# Side-chain substitutions in a minibinder against a YdhG-like domain-containing protein

Target, a YdhG-like domain-containing protein: MGIIDAHLERAATGNRAALSRVYAVAREATPDLTEGESYGMPALLYRGKGFVAALESKSHLGLYPFSGKVLPAISDRLAGFDWSQGALKFTAQHEIPDDLLHLIFETRRGEIDAQLDRKKR

Starting binder: GYTPKQRRLLRLFREAAAEFETPEDFVESLEPFFVSMVYNGLTLEESREVFEQMMADMREKFGGLSPETERQAREAWDAFEREQRAAQ

Predicted starting complex, target first:
């Protein structure tokens, strides 16, 4: 059992599918993701960098792209959700649409690629 | 002294902070670390103590923090604290 599946077993039954869907879309959209931890949370990693975590909070679910720039860059697409520079809030009853998830993941992937390619000057 | 959960979070933070190049990297890391504190079972008071130590660490690393950085970090903590208390 992978670290993502193990953490999903800890989630409330009513939230598991919504959390699992975030990871499923990430894997579908992005090659070469691995499972691991980022900032002490279970996460998918891309090229060794935190790519996404989806976790339960007391009153909502959160998507964390491990970036303070991804969500602001696409803020015109975030209407209907509470969000901050590092977190997008959702619930099992108001999930993030697939097209928005793909946009988040494309944006984070591009950020990681640019960052890692830039370090080799 | 810090509790075992606090020491774990501080170790994780210090590992991440070794790669911070600017104070903005620190500010951007705050929300995921606050969520990690909840995920790892820290109480709100334990989390506050860790946050204050993170601030002290970054003041040392960067030779002080600008007033804007101090305000941004404090705003992030205050928003997190409000959310935790409202969820009670």
């Amino acid at each position: 059992m992978g670290i993502i599946d193990a953490h999903l077993e800890r989630a409330a039954t009513g939230n598991r599918a919504a959390l699992s869907r975030v990871y499923a879309v990430a894997r579908e959209a992005t090659p070469d993701l691995t499972e691991g931890e980022s900032y002490g949370m279970p996460a998918l990693l891309y090229r060794g960098k935190g790519f996404v975590a989806a976790l339960e909070s007391k009153s909502h679910l959160g998507l964390y792209p491990f970036s303070g720039k991804v969500l602001p860059a696409i803020s015109d697409r975030l209407a209907g959700f509470d969000w901050s520079q590092g977190a997008l809030k959702f619930t099992a009853q108001h999930e993030i649409p697939d097209d928005l998830l793909h946009l988040i993941f494309e944006t984070r992937r591009g950020e990681i690629d640019a960052q890692l390619d830039r370090k080799k000057r | 002294g810090y509790t075992p959960k606090q020491r774990r979070l501080l170790r994780l933070f210090r590992e991440a902070a070794a790669e911070f190049e600017t104070p903005e990297d620190f500010v951007e890391s705050l929300e995921p670390f606050f969520v990690s504190m909840v995920y790892n079972g820290l109480t709100l008071e334990e989390s506050r103590e860790v946050f204050e130590q993170m601030m002290a660490d970054m003041r040392e690393k960067f030779g002080g923090l600008s007033p804007e950085t101090e305000r941004q970090a404090r705003e992030a903590w205050d928003a997190f604290e409000r959310e935790q208390r409202a969820a009670q």

All structures and all gains or losses in binding described here are computed predictions, untested by experiment.

## Helix 2 and the target's loops

What happens when S29I and E31D are made together in helix 2 of the starting binder?

The pair is predicted to be tolerated, with no clear gain. I29 rests against target Y39, as serine does. The shorter D31 keeps the hydrogen bond to target S84 but loses the one to the backbone of target G86. The starting binder remains the parent sequence, the best design so far and the basis for the next step.

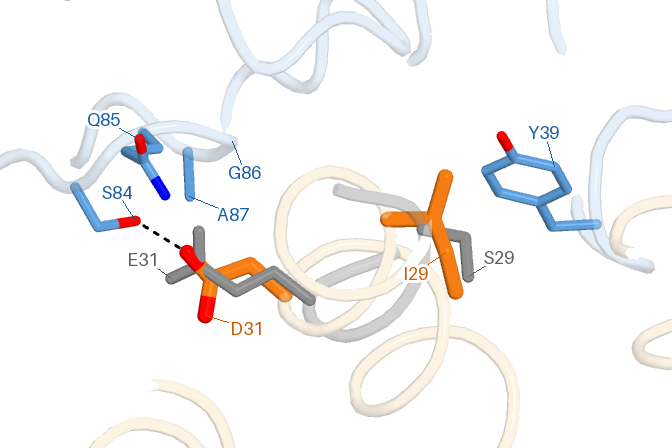
S29I and E31D near target Y39, S84 and G86, with old side chains in gray, new ones in orange and target residues in blue. Here and below, any dashes link polar atoms that lie close in one sampled model; the discussion ignores those that don't recur across predictions.

How does P32T, in the same helix, fare?

It scores above the parent sequence and is carried forward. Threonine touches target Y39 and F66, as proline does. Binder A16 and S29 lose contact with target Y39, and the binder's own Y39 loses its hydrogen bond to target R10, so the contacts do not explain the gain. One possibility is that threonine steadies the helix by supplying the backbone NH that proline lacks.

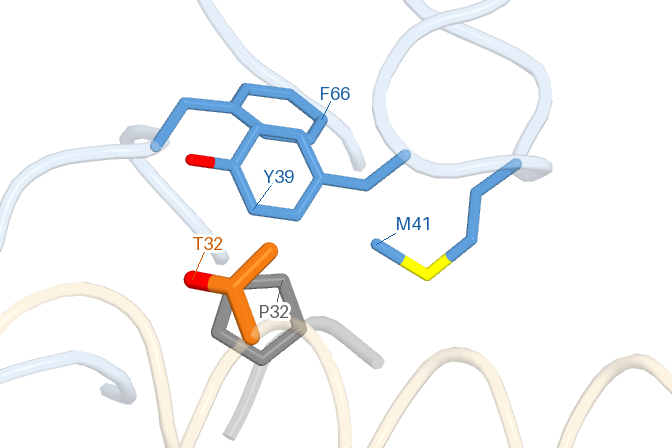
P32T beside target Y39, M41 and F66.

With T32 in place, what does E31D do alone?

The result is about level, and E31 stays. Aspartate preserves the hydrogen bonds to target S84 and the G86 backbone, and adds one to the backbone of target Q85. Either acid seems able to accept hydrogen bonds from this loop.

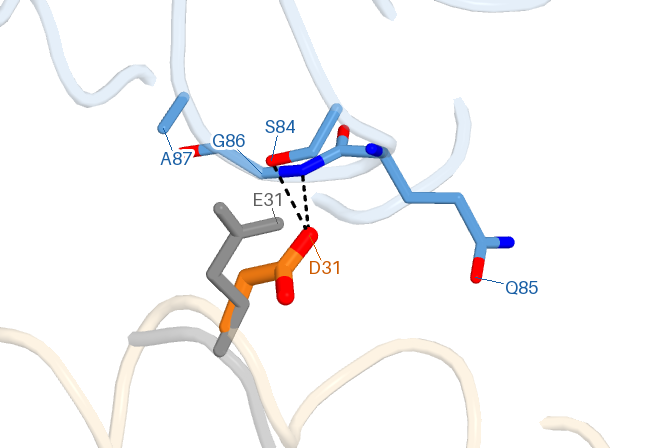
E31D beside the target loop from S84 to A87.

What follows from pairing E19N in helix 1 with E28F in helix 2?

This step is predicted to be damaging, and both glutamates are retained. E19 forms salt bridges with target K49 and K119, whereas N19 finds no lasting partner. F28 lies against target S67 and G68 but gives up the salt bridge to target K69. Lost charge pairing is a likely cause, though neither substitution can be blamed individually.

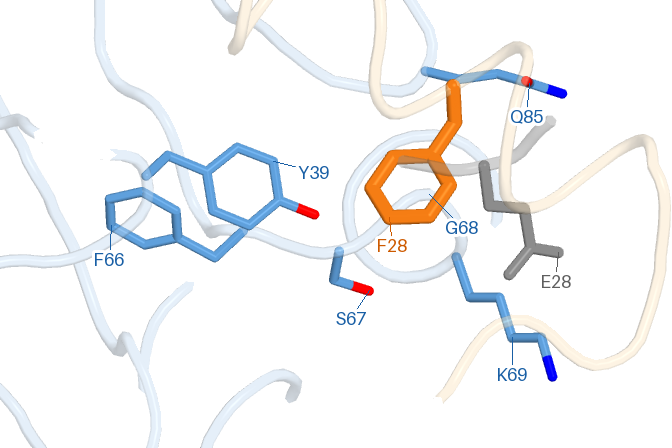
E28F near target S67, G68 and K69.

## Around target Y39 and the neighboring loops

How do L12I in helix 1 and Q84Y in helix 4 compare with the parent sequence?

Together they are predicted to be advantageous, and both are adopted. L12 only grazes target Y39 and G40, while I12 settles against them, and binder A16 and S29 regain contact with target Y39. Neither glutamine nor tyrosine at binder position 84 engages the target consistently. Closer packing around the target tyrosine could explain the gain, but this step does not separate the two substitutions.

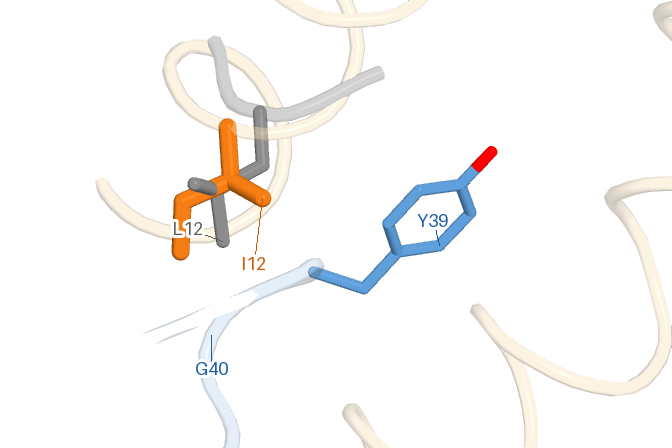
L12I next to target Y39 and G40.

What is the effect of A16W, one turn along helix 1?

Tryptophan scores below alanine and is dropped. Both touch target Y39, but with W16 present, binder I12 loses contact with target G40. The large indole ring may hold the helix away from a loop that a methyl group lets it approach.

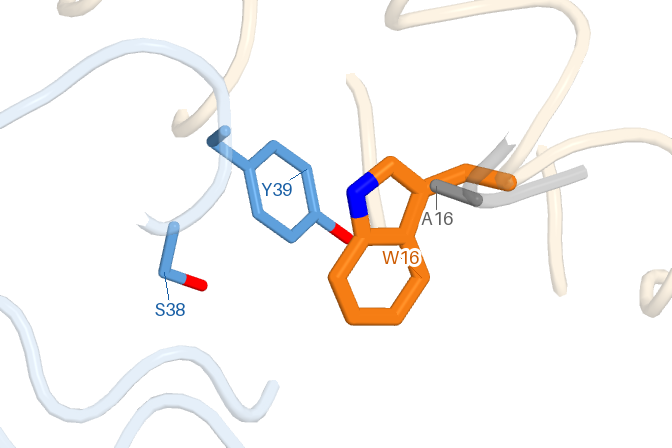
A16W next to target S38 and Y39.

How does E31D behave now that the parent sequence includes I12 and Y84?

It is again predicted to be tolerated, and is not kept. D31 retains the hydrogen bonds to target S84 and the G86 backbone and reaches the Q85 backbone too. However, it no longer packs against target G86, and binder S29 parts from target Y39. These changes may offset one another.

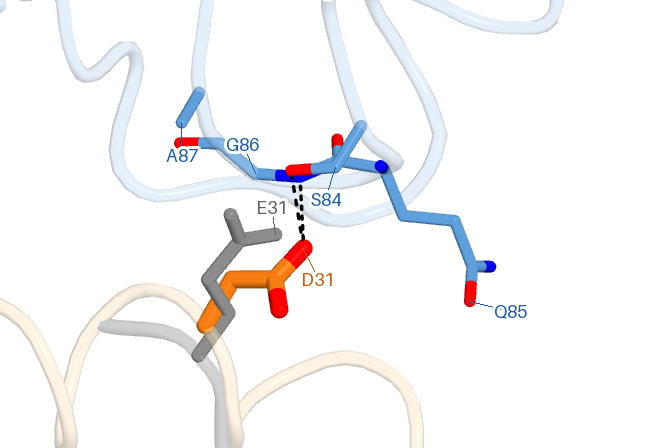
E31D with target S84, Q85, G86 and A87.

What comes of F33M in helix 2?

The variant scores above the parent sequence and replaces it. Methionine lies against target Y39, as phenylalanine does, and binder F13 now reaches that tyrosine as well. A flexible nonpolar chain plausibly fits around the ring better than a rigid aromatic one, leaving room for its neighbor.

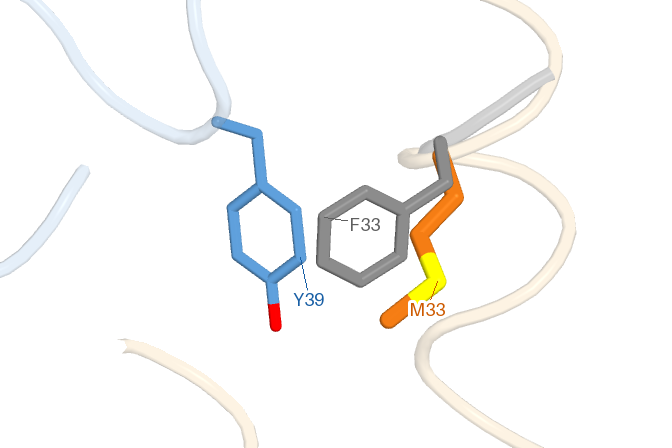
F33M beside target Y39.

How does the binder respond to S36V, one turn further on?

The substitution is predicted to be severely damaging, so S36 stays. Serine hydrogen-bonds to the backbone of target Y39 and touches target M41. Valine touches both residues but has no hydroxyl to make the bond. The hydrogen bonds from binder N40 to the target G40 backbone and from binder Y39 to target R10 also disappear, as does the contact of binder S29 with target Y39. This site appears to need a small polar group.

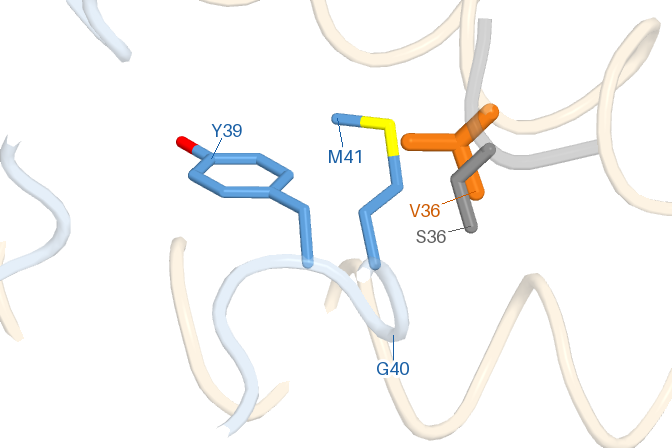
S36V against target Y39, G40 and M41.

## The periphery and helix 1

What does E24L do near the start of helix 2?

It scores about the same as the parent sequence, which is unchanged. Neither side chain holds a contact with the target, which may be why removing this charge matters little.

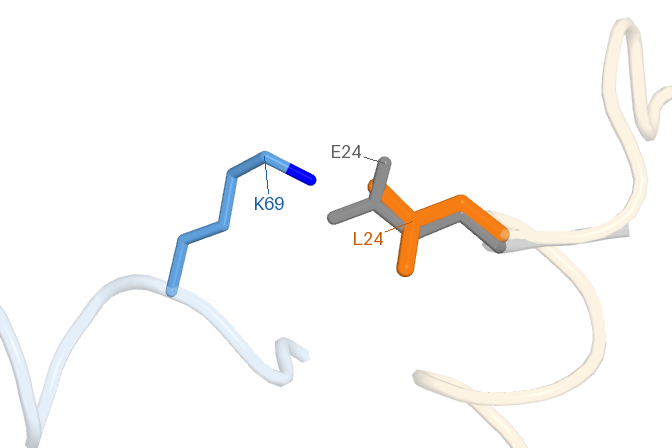
E24L with target K69.

And what about M54I, in helix 3?

This exchange is predicted to be neutral and is left behind. One nonpolar residue replaces another, and neither is in sustained contact with the target.

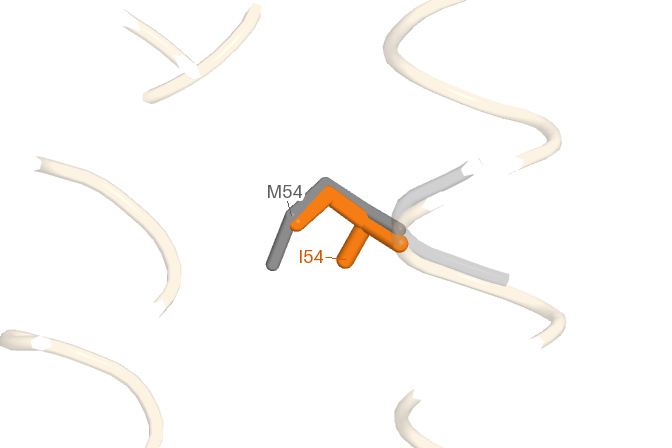
M54I, with no target residue near enough to be drawn.

What happens when I12R puts a charge into helix 1?

Arginine is predicted to be tolerated, and I12 stays. R12 still lies along target Y39 and G40, presumably using its hydrocarbon stem, and adds a salt bridge to target E37. Binder D25 also pairs with target K69. Among the losses, binder Y39 gives up its hydrogen bond to target R10 and its packing with target M41. New salt bridges need not yield a net gain.

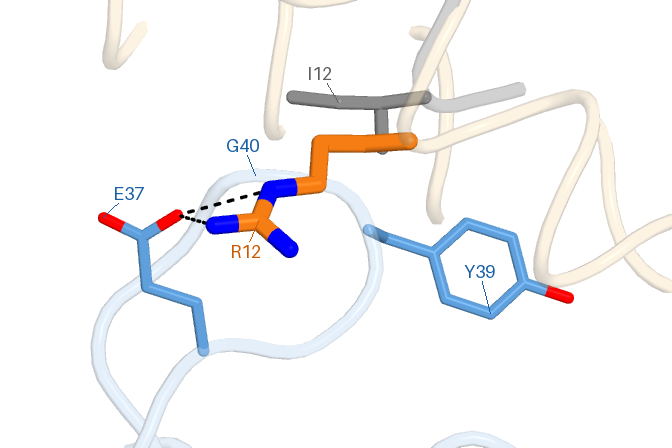
I12R near target E37, Y39 and G40.

## Helix 2 near target M41

Where does V35A stand against the parent sequence?

The two score alike, and valine is retained. Alanine still reaches target M41 and Y64, so a methyl group may be enough here. Elsewhere, binder Y39 loses a hydrogen bond to target H7, while the gains include a salt bridge from binder E21 to target R118.

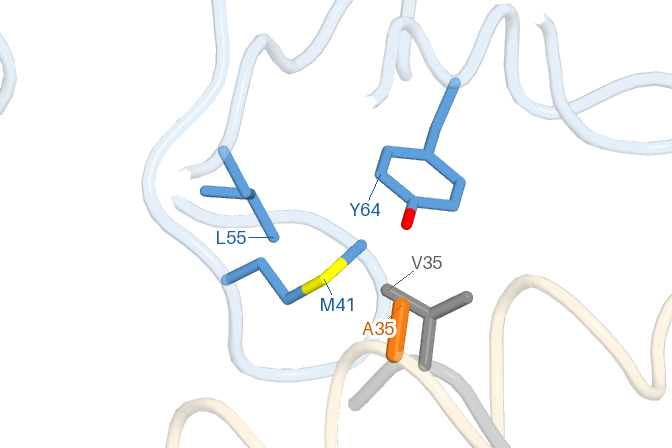
V35A facing target M41, L55 and Y64.

What if T32Y accompanies V35A?

The combination scores below the parent sequence and is set aside. A35 keeps its packing partners. Y32 retains threonine's contacts, adds target Y64 and G86, and hydrogen-bonds to the target S67 backbone, but binder E28 loses its salt bridge to target K69. Since V35A alone is tolerated, T32Y is the likely cause, at least in this pairing. Its bulk may shift the helix on the target.

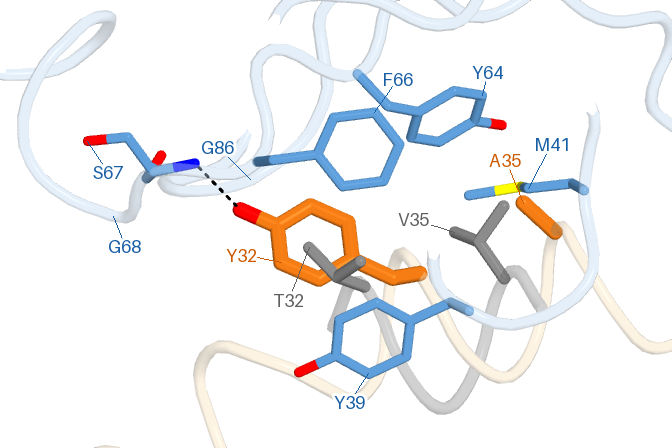
T32Y and V35A among target Y39, M41, Y64, F66 and S67.

How does the larger side chain of V35I fare?

It is predicted to be tolerated without benefit, so V35 remains. Isoleucine meets target M41 and Y64 just as valine does, and new salt bridges from binder E19 and E21 to target K119 and R118 bring no clear advantage. This nonpolar patch seems to accept a range of aliphatic sizes.

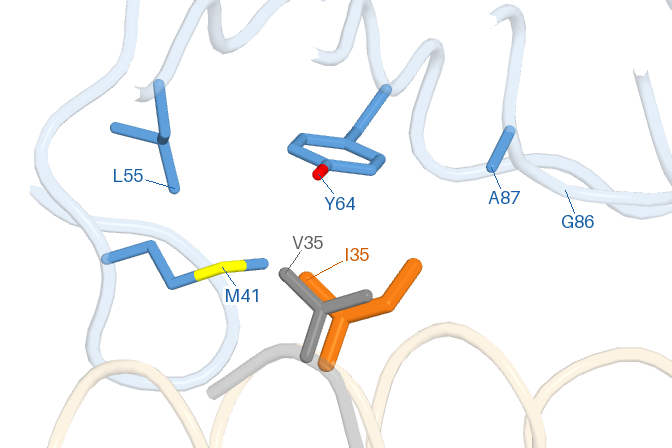
V35I facing target M41, L55 and Y64.

What results from S36N, which exchanges one polar side chain for another?

It scores far below the parent sequence and is rejected. Asparagine keeps the hydrogen bond to the target Y39 backbone and presses against target Y39 and M41. Target G40, however, loses its contact with binder I12 and its backbone hydrogen bond with binder N40. Taken with S36V, this suggests that polarity is not enough and the side chain must also be small.

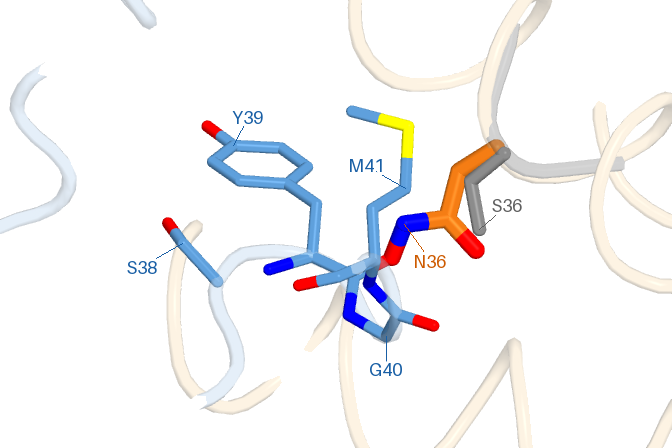
S36N beside target Y39, G40 and M41.

What is the outcome when E28N is combined with S36N?

The pair is predicted to be strongly damaging, and the parent sequence stands. N28 trades the salt bridge with target K69 for packing and a backbone-to-backbone hydrogen bond with target G68. N36 again bonds to the target Y39 backbone and now touches target G40 too. Binder N40 keeps its hydrogen bond here, so that bond's loss cannot explain every setback at position 36. Crowding fits all of them, although E28N may also contribute.

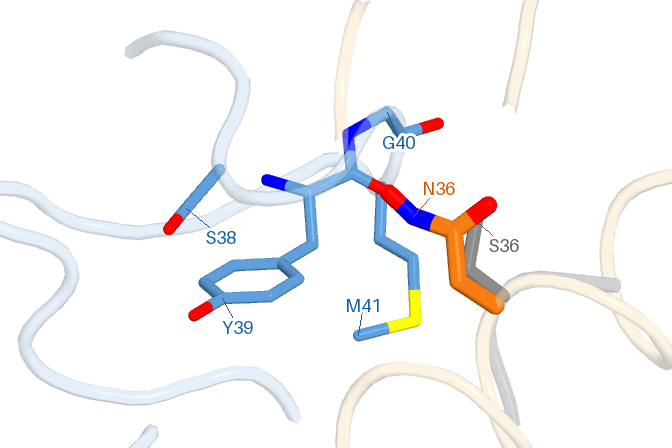
S36N with target S38, Y39, G40 and M41.

## The whole interface

The best design carries L12I, P32T, F33M and Q84Y. It scores far above the starting binder, and its interface is predicted with confidence.

Final binder: GYTPKQRRLLRIFREAAAEFETPEDFVESLETMFVSMVYNGLTLEESREVFEQMMADMREKFGGLSPETERQAREAWDAFEREYRAAQ

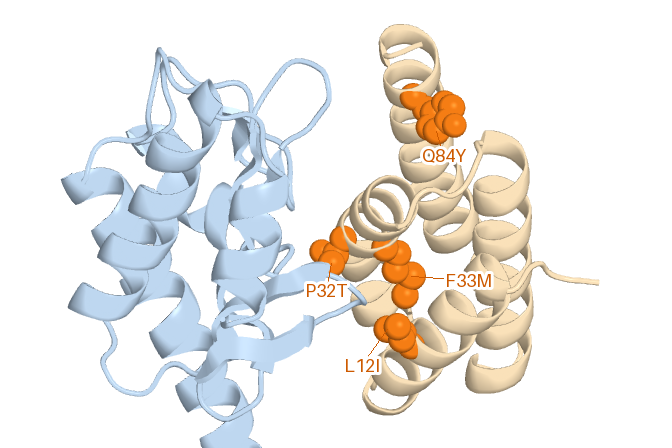
The final complex, with the target in pale blue, the binder in pale orange and the side chains from L12I, P32T, F33M and Q84Y as orange spheres.

The predictions favor a binder that closely surrounds target Y39, using I12, F13, A16, S29, T32 and M33. Threonine is preferred to proline at position 32 and methionine to phenylalanine at 33, while position 12 accepts isoleucine or arginine. The most sensitive position tested is 36, where a small serine hydrogen-bonds to the target backbone.

Around this center, the models favor keeping binder E19 and E28 opposite target K49 and K69, either acid at position 31 for the target S84 loop, and an aliphatic residue at 35 for target M41 and Y64. Binder R8, Y39, N40, E83 and A87 also make predicted contacts but are not varied. The changes to avoid are valine or asparagine at 36, bulky aromatics at 16 and probably 32, and the joint removal of the charges at 19 and 28.